# Reading a nanobody interface on aspartate 1-decarboxylase

The target is aspartate 1-decarboxylase from a bacterium of the candidate phyla: MQKIILNSKIHRMLVTNKNINYEGSIEIDKEILDLSNIHEGEMVQVVNLNTGERFETYTIAGKPGSRVCALNGGAARKGEIGDLLLIMSYCIIDLDKIETHKPTILIMGEGNEVKAKK

The starting binder is a nanobody: QVQLVETGGGSVQAGDSLTLSCAASERLFNIIIMGWYRQVPGKEREPVAALRSGRGSTNYADSVEGRFTISRDNAKNTMYLRMSSLKPEDTAVYYCAAFTLDSGRRLLDYWGQGTQVTVSS

Predicted complex (target, then binder):
């Protein structure tokens, strides 16, 4: 039996950019993606902590060290610059591995500085 | 180099009001957030109040909501924090900060040096 379980969570990611003319995606600083164990192209669930909006999209890698988080294409309709996001990825694992599974959790500080990794 | 300068700190008694000001030495462009943060010695710096550029909205920490008001005078390039009904637990160094996006699409942060607010019971 397999379960869909949390793989990674980025908590309180600040929206820095919007571009409705780009293909629908969420663009995240490559360094933050790497720390969060989220790969470019990976599907994520996004919750806008300011509005309660929820949506799914895929990630693209932003410039390393930029601290960028951009809502592109249709995702630009789901938030505003300055909003805080919860970004989650999920994985499929065997039920017998759940007790040893440890999701990666990043807690963002001010200006998308990584405050903690759990 | 842009500098943020806080003014208006000082010592007051519980129940008093105080207004902090934050002025930038030069105009900041592409501001994402401007806000007030505070730090008690030995503790992490915490957000107090923020102005967000996207929707022009304000956010407050639960501990100050209803008592503090953040505002901005664009003509004077100045941000304010009006603090009323002050409590001893509001004692901290208060910092203003601005977060901007530069032409290279990098998030930049600017911080003031801080101003002490002390509230006696």
């Amino acid at each position: 039996m397999q379960k869909i379980i949390l793989n990674s969570k980025i908590h309180r990611m600040l929206v820095t950019n919007k571009n409705i003319n780009y293909e629908g995606s969420i663009e995240i600083d490559k360094e933050i993606l790497d720390l969060s164990n989220i790969h470019e192209g990976e599907m994520v669930q996004v919750v806008n902590l300011n509005t309660g909006e929820r949506f799914e999209t895929y990630t693209i890698a932003g410039k390393p060290g930029s601290r960028v988080c951009a809502l592109n294409g249709g995702a630009a309709r789901k938030g505003e610059i300055g909003d805080l996001l919860l970004i989650m990825s999920y994985c499929i694992i065997d039920l017998d591995k759940i007790e040893t599974h440890k999701p990666t959790i990043l807690i963002m500080g001010e200006g998308n500085e990584v405050k903690a990794k759990k | 180099q842009v500098q943020l300068v806080e003014t208006g700190g000082g010592s007051v008694q519980a129940g008093d009001s105080l207004t902090l000001s934050c002025a930038a030495s030069e105009r900041l462009f592409n501001i994402i957030i401007m806000g007030w943060y505070r730090q008690v010695p030995g503790k992490e710096r915490e957000p107090v109040a923020a102005l967000r550029s996207g929707r022009g909205s304000t956010n407050y920490a639960d501990s100050v909501e209803g008592r503090f008001t953040i505002s901005r005078d664009n003509a004077k390039n100045t941000m304010y924090l009006r603090m009323s009904s002050l409590k001893p637990e509001d004692t901290a160094v208060y910092y203003c900060a601005a977060f901007t996006l530069d032409s290279g699409r990098r998030l930049l942060d600017y911080w003031g040096q801080g101003t002490q607010v002390t509230v006696s019971s």

Residues are numbered sequentially along each chain, not by an antibody scheme. Every structure and binding outcome here comes from computation, and nothing has been measured.

The site spans strands and loops of the target. The nanobody's CDR1 rests Ile32 against target Thr16 and Ile81, while CDR2 lies along target residues 80 to 83. CDR3 reaches target Ser66, Arg67, Glu110 and Gly111, and the framework meets target Glu110 and Lys115. Each variant is built on the working design, the best so far, and compared with it.

## CDR2 and the target's Glu80 to Asp83

The first variant changes Gly54 to Thr and Arg106 to Tyr, and predicted binding is reduced. Gly54 only grazes target Glu80 and Ile81, whereas Thr hydrogen-bonds to the Ile81 backbone. In CDR3, Tyr keeps the arginine's contact with target Ser66 and adds Lys63 and Gly65. These extra contacts do not explain the loss, and the two changes cannot be separated.

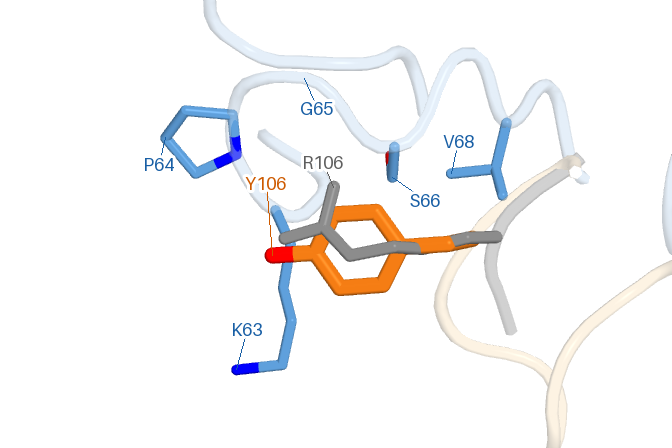
Arg106 to Tyr near target Lys63, Gly65 and Ser66, with the old side chain in gray, the new one in orange and target residues in blue. Here and below, any dashes link polar atoms that lie close in one sampled model; the text follows the consensus of the predictions, so the two can differ.

Changing Arg55 to Asp alone is computed to be unfavorable. The arginine lies against target Glu80 and forms a salt bridge with Asp83, while Asp makes no lasting contact. A short, negative side chain is probably a poor match for this acidic patch.

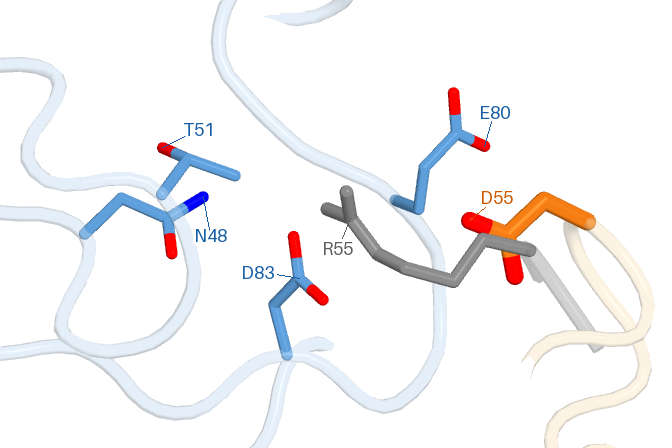
Arg55 to Asp near target Glu80 and Asp83.

## CDR3, from the target's Thr16 to Glu110

With Leu101 changed to Thr, predicted binding is improved. Both side chains only brush target Thr16 and Asn17, but the binder's Arg105 now settles against Asn17. A smaller, polar residue may suit these polar neighbors or let the loop sit differently. Thr101 joins the working design.

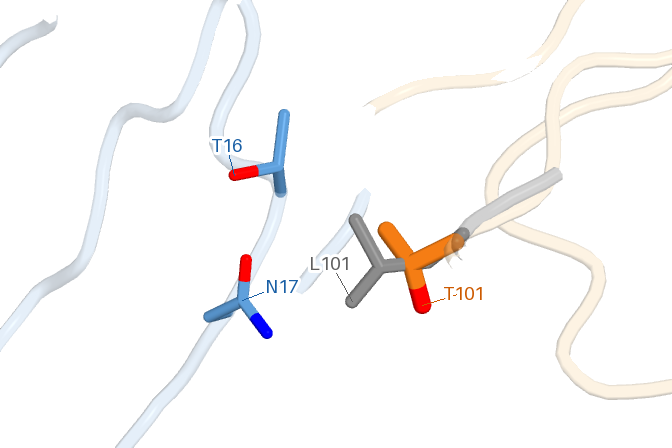
Leu101 to Thr beside target Thr16 and Asn17.

Changing Ser53 to Leu and Phe99 to Lys is predicted to be harmful. Leu53, like Ser, only skims the target around Ile81. Lys99 keeps the phenylalanine's contacts with target Glu110 and Gly111 but brings a positive charge near target Arg67, which may be repulsive. Binder Gly104 gains a backbone hydrogen bond to target Lys63. However, binder Tyr37 and Trp111 lose touch with Glu110, and the working design's backbone hydrogen bond from Gly54 to target Ile81 disappears.

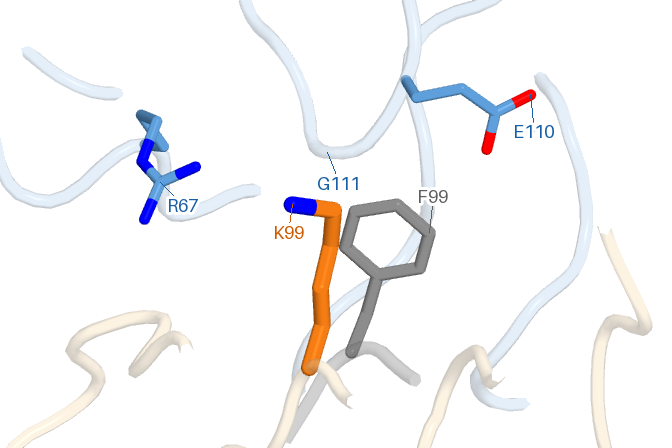
Phe99 to Lys among target Arg67, Glu110 and Gly111.

The next variant, Phe99 to Met with Arg106 to His, is computed to be unfavorable. Met retains target Gly111 but gives up Glu110, perhaps for lack of a broad ring. His106 still meets target Ser66 and removes a positive charge near target Lys63. Any relief from that is not enough, and the binder's Gly54 hydrogen bond and Trp111 contact are again lost.

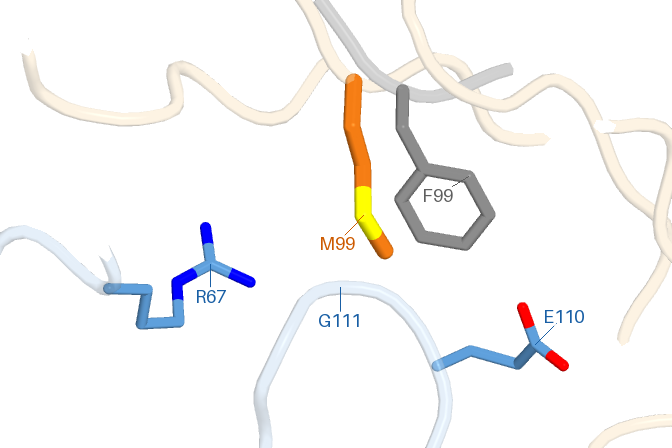
Phe99 to Met near target Arg67, Glu110 and Gly111.

## The arginines of CDR2 and CDR3

When Arg105 becomes Gln and Asp109 becomes Tyr, predicted binding is sharply reduced. In the working design, Arg105 touches target Asn17 and forms a salt bridge with Glu27, while Asp109 pairs with target Arg67. The variant cannot be placed reliably on the target. Removing both charge pairs is a plausible cause, though the share of each is unknown.

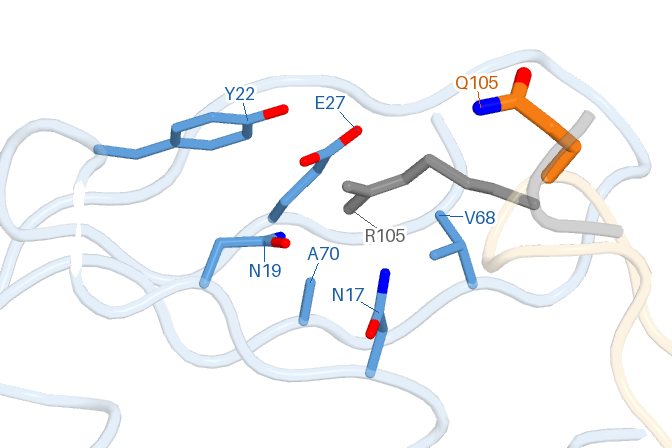
Arg105 to Gln near target Asn17, Tyr22 and Glu27.

Changing Gly54 to Ser and Arg105 to Lys is predicted to be harmful. Lys preserves the contact with target Asn17 and the bridge to Glu27, and also reaches Val68. Ser54 loses the glycine's backbone hydrogen bond to target Ile81. Glycine's flexibility may matter here, or lysine may be an imperfect substitute for arginine.

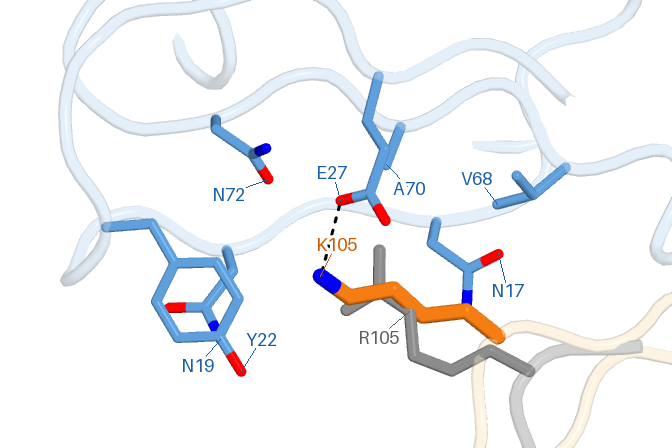
Arg105 to Lys near target Asn17, Glu27 and Val68.

Arg55 to Ser together with Arg105 to Val is computed to be strongly unfavorable. Ser55 still meets target Glu80 but has no salt bridge to Asp83. Val105 loses target Asn17 and Glu27 and only grazes Ser66 and Val68. Short, neutral side chains seem unable to replace long, positive ones facing these acids.

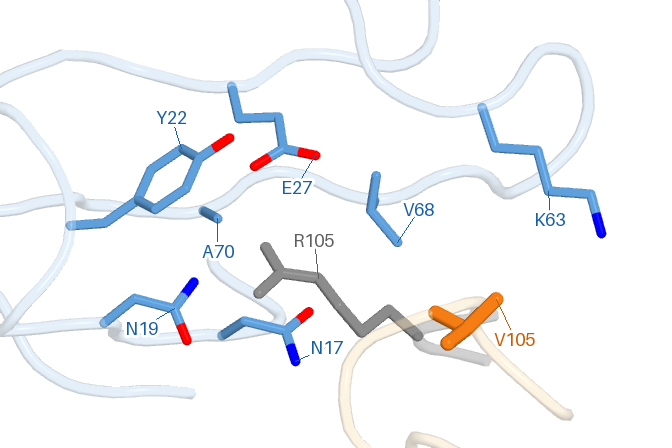
Arg105 to Val near target Asn17, Glu27 and Val68.

For Arg52 to Tyr with Arg55 to Asp, predicted binding is greatly reduced. The arginines cover target Gly82, Glu80 and Asp83, and without them no dependable binding arrangement emerges. Asp55 was already unfavorable alone, so this says little about Tyr52 itself.

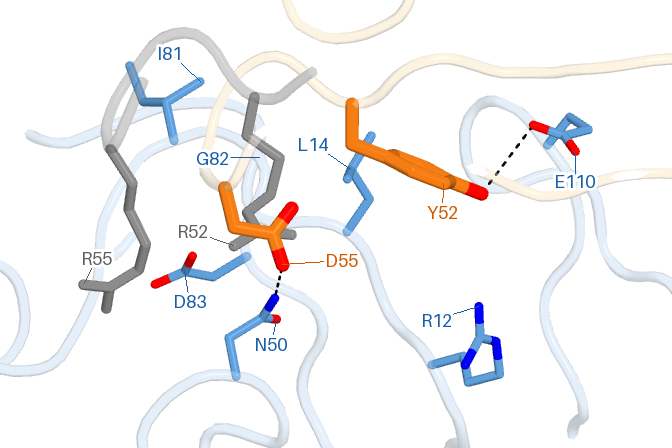
Arg52 to Tyr and Arg55 to Asp near target Ile81, Gly82 and Asp83.

## The margins of the interface

Changing Thr100 to Val is predicted to be harmful. Neither residue holds a contact with the target, yet the binder's Gly54 loses its hydrogen bond to target Ile81, and its Asp109 ends up near the like-charged target Glu113. Replacing a hydroxyl with a methyl group may act indirectly, through the shape of CDR3.

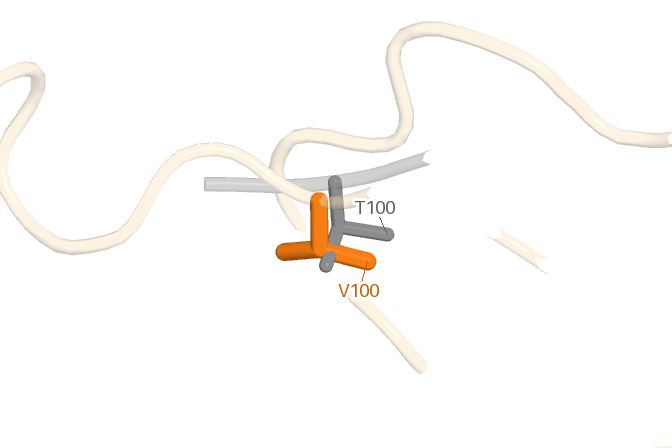
Thr100 to Val, with no target residue close enough to be drawn.

Changing Arg52 to Tyr and Ser57 to Asn is computed to be favorable. Tyr52 lies against target Gly82 as Arg did, and position 57 has no lasting contact either way. The differences appear elsewhere. Binder Tyr37 hydrogen-bonds to target Glu110, Gly104 bonds through its backbone to target Lys63, and Arg105 reaches target Val68. The Gly54 hydrogen bond and Trp111 contact are lost, so neither appears essential. The binder may be seating itself differently, though neither change can take the credit alone. Both enter the working design.

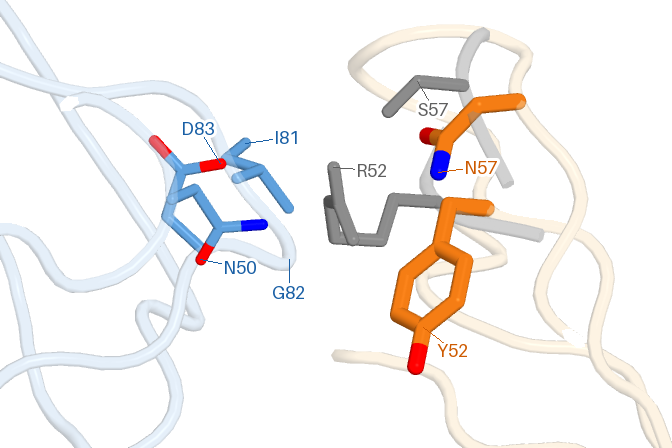
Arg52 to Tyr and Ser57 to Asn near target Ile81, Gly82 and Asp83.

With Ile33 changed to Glu and Phe99 to Tyr, predicted binding is reduced. Glu33 keeps the isoleucine's contact with target Leu14 and hydrogen-bonds to the target's Gly111 backbone, but it also sits against the negative Glu110. Tyr99 touches the same residues as Phe. Binder Tyr52 and Arg55 gain some contact, while Gly104 loses its bond to target Lys63. Charge repulsion may contribute, as may the added hydroxyl.

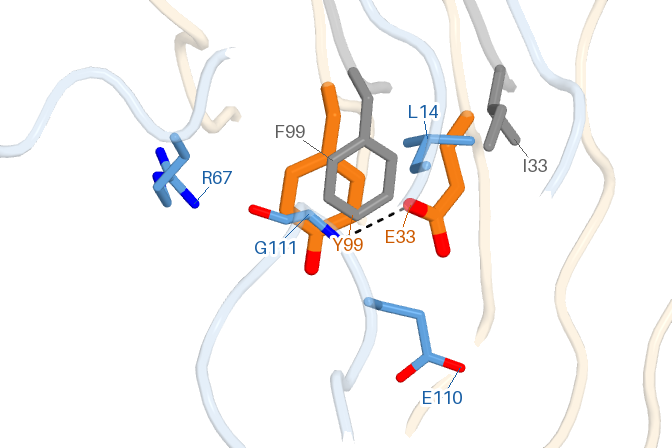
Ile33 to Glu and Phe99 to Tyr near target Leu14, Glu110 and Gly111.

## CDR2 and the acidic patch

Gly54 to Phe with Arg55 to Tyr is predicted to be very harmful. The variant has no trustworthy placement on the target. It gives up the charge that pairs with target Asp83, and two large rings may crowd a loop that runs close to target Glu80 and Ile81.

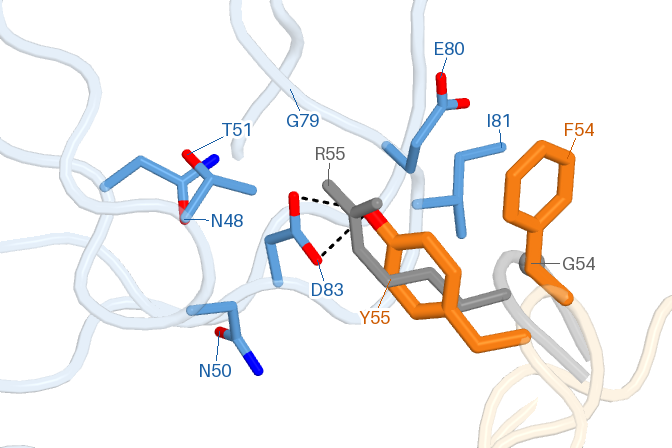
Gly54 to Phe and Arg55 to Tyr near target Glu80, Ile81 and Asp83.

Changing Arg55 to Lys alone is computed to be strongly unfavorable. Although the charge is retained, the modelled complex becomes too uncertain to read contacts from. Arginine's longer reach and flat guanidinium group, which can donate several hydrogen bonds, may be what suits target Glu80 and Asp83.

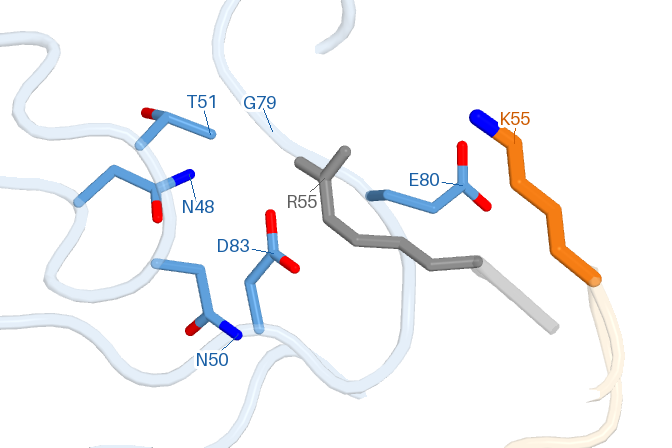
Arg55 to Lys near target Glu80 and Asp83, with the variant laid onto the earlier design's pose.

When Arg55 to Asp is tried on the current working design, predicted binding is severely reduced. The drop is larger than it was on the starting nanobody, and no reliable placement remains. As before, the likely problem is an acid facing target Glu80 and Asp83.

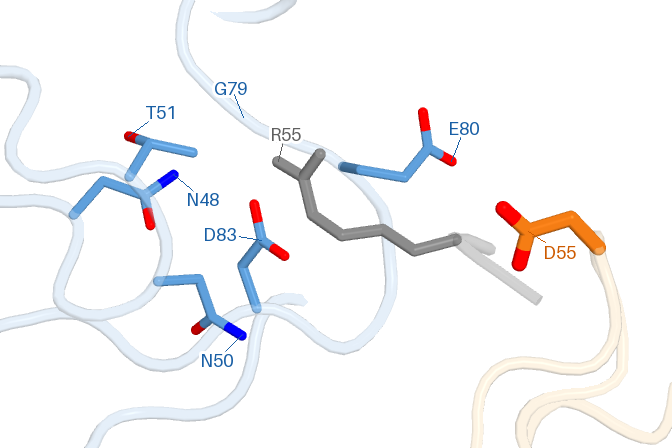
Arg55 to Asp near target Glu80 and Asp83, with the variant laid onto the earlier design's pose.

## Along CDR3

Changing Thr101 to Ile is predicted to be harmful. Both residues rest against target Thr16, and binder Trp111 regains target Glu110. But the hydrogen bonds from binder Tyr37 and Gly104 are lost, as is Arg105's contact with target Asn17. Since Thr outperforms both Leu and Ile, this position appears to prefer something small and polar.

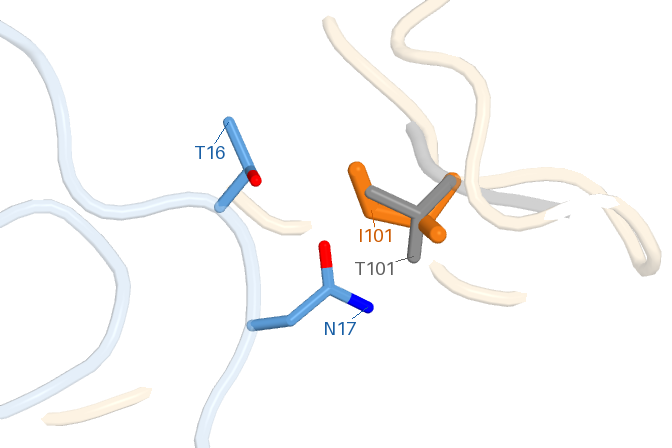
Thr101 to Ile beside target Thr16 and Asn17.

The pairing of Phe99 to Tyr with Leu108 to Asp is computed to be unfavorable. Tyr99 keeps target Glu110 and Gly111. Asp108, like Leu, only brushes target Arg67 and forms no salt bridge. Binder Arg55 gains contact with target Asp83, but Gly104 loses target Lys63 and Arg105 loses target Val68. The Gly104 bond goes in both Tyr99 variants, which makes the tyrosine a suspect without proving it responsible.

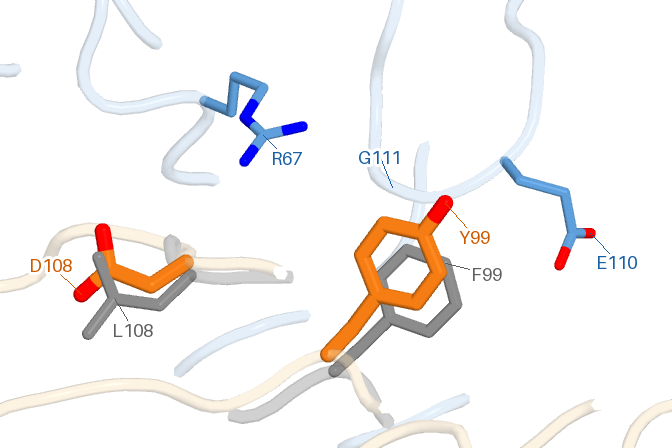
Phe99 to Tyr and Leu108 to Asp near target Arg67, Glu110 and Gly111.

## What this target wants

The best design carries Arg52 to Tyr, Ser57 to Asn and Leu101 to Thr. Its predicted binding is greatly improved over the start, and its interface is modelled with confidence.

The final sequence is: QVQLVETGGGSVQAGDSLTLSCAASERLFNIIIMGWYRQVPGKEREPVAALYSGRGNTNYADSVEGRFTISRDNAKNTMYLRMSSLKPEDTAVYYCAAFTTDSGRRLLDYWGQGTQVTVSS

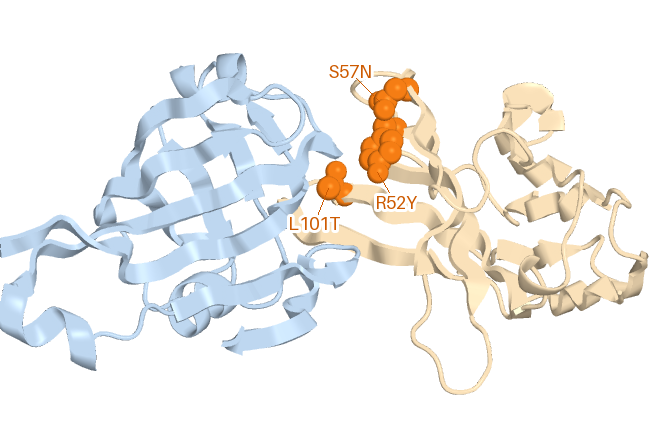
The final complex, with the target in pale blue, the binder in pale orange and side chains that differ from the start as orange spheres.

The predictions favor matched charges, most clearly binder Arg55 against target Glu80 and Asp83, where even Lys falls short. They also favor keeping Arg105, which pairs with target Glu27, hydrogen-bonds to Asn72 and touches Asn17, Tyr22 and Val68, and Asp109 opposite target Arg67. Those two were only changed alongside other residues, so the evidence is weaker.

Around these charges, the predictions favor a small, polar Thr101 at target Thr16, Thr at 100, and Tyr52 together with Asn57. Gly54, the nonpolar Ile33 at target Leu14 and the plain ring of Phe99 at target Glu110 and Gly111 also look worth keeping, though none was tested alone. Binder Ile32, Tyr37, Glu44 and Leu107 contribute to the modelled interface but were never varied.

The predictions argue against replacing Arg55, putting larger hydrophobic residues at 101, and placing like charges next to target Arg67 or Glu110. An extra contact at the changed residue is no guarantee of better predicted binding, so each change is best judged across the whole interface.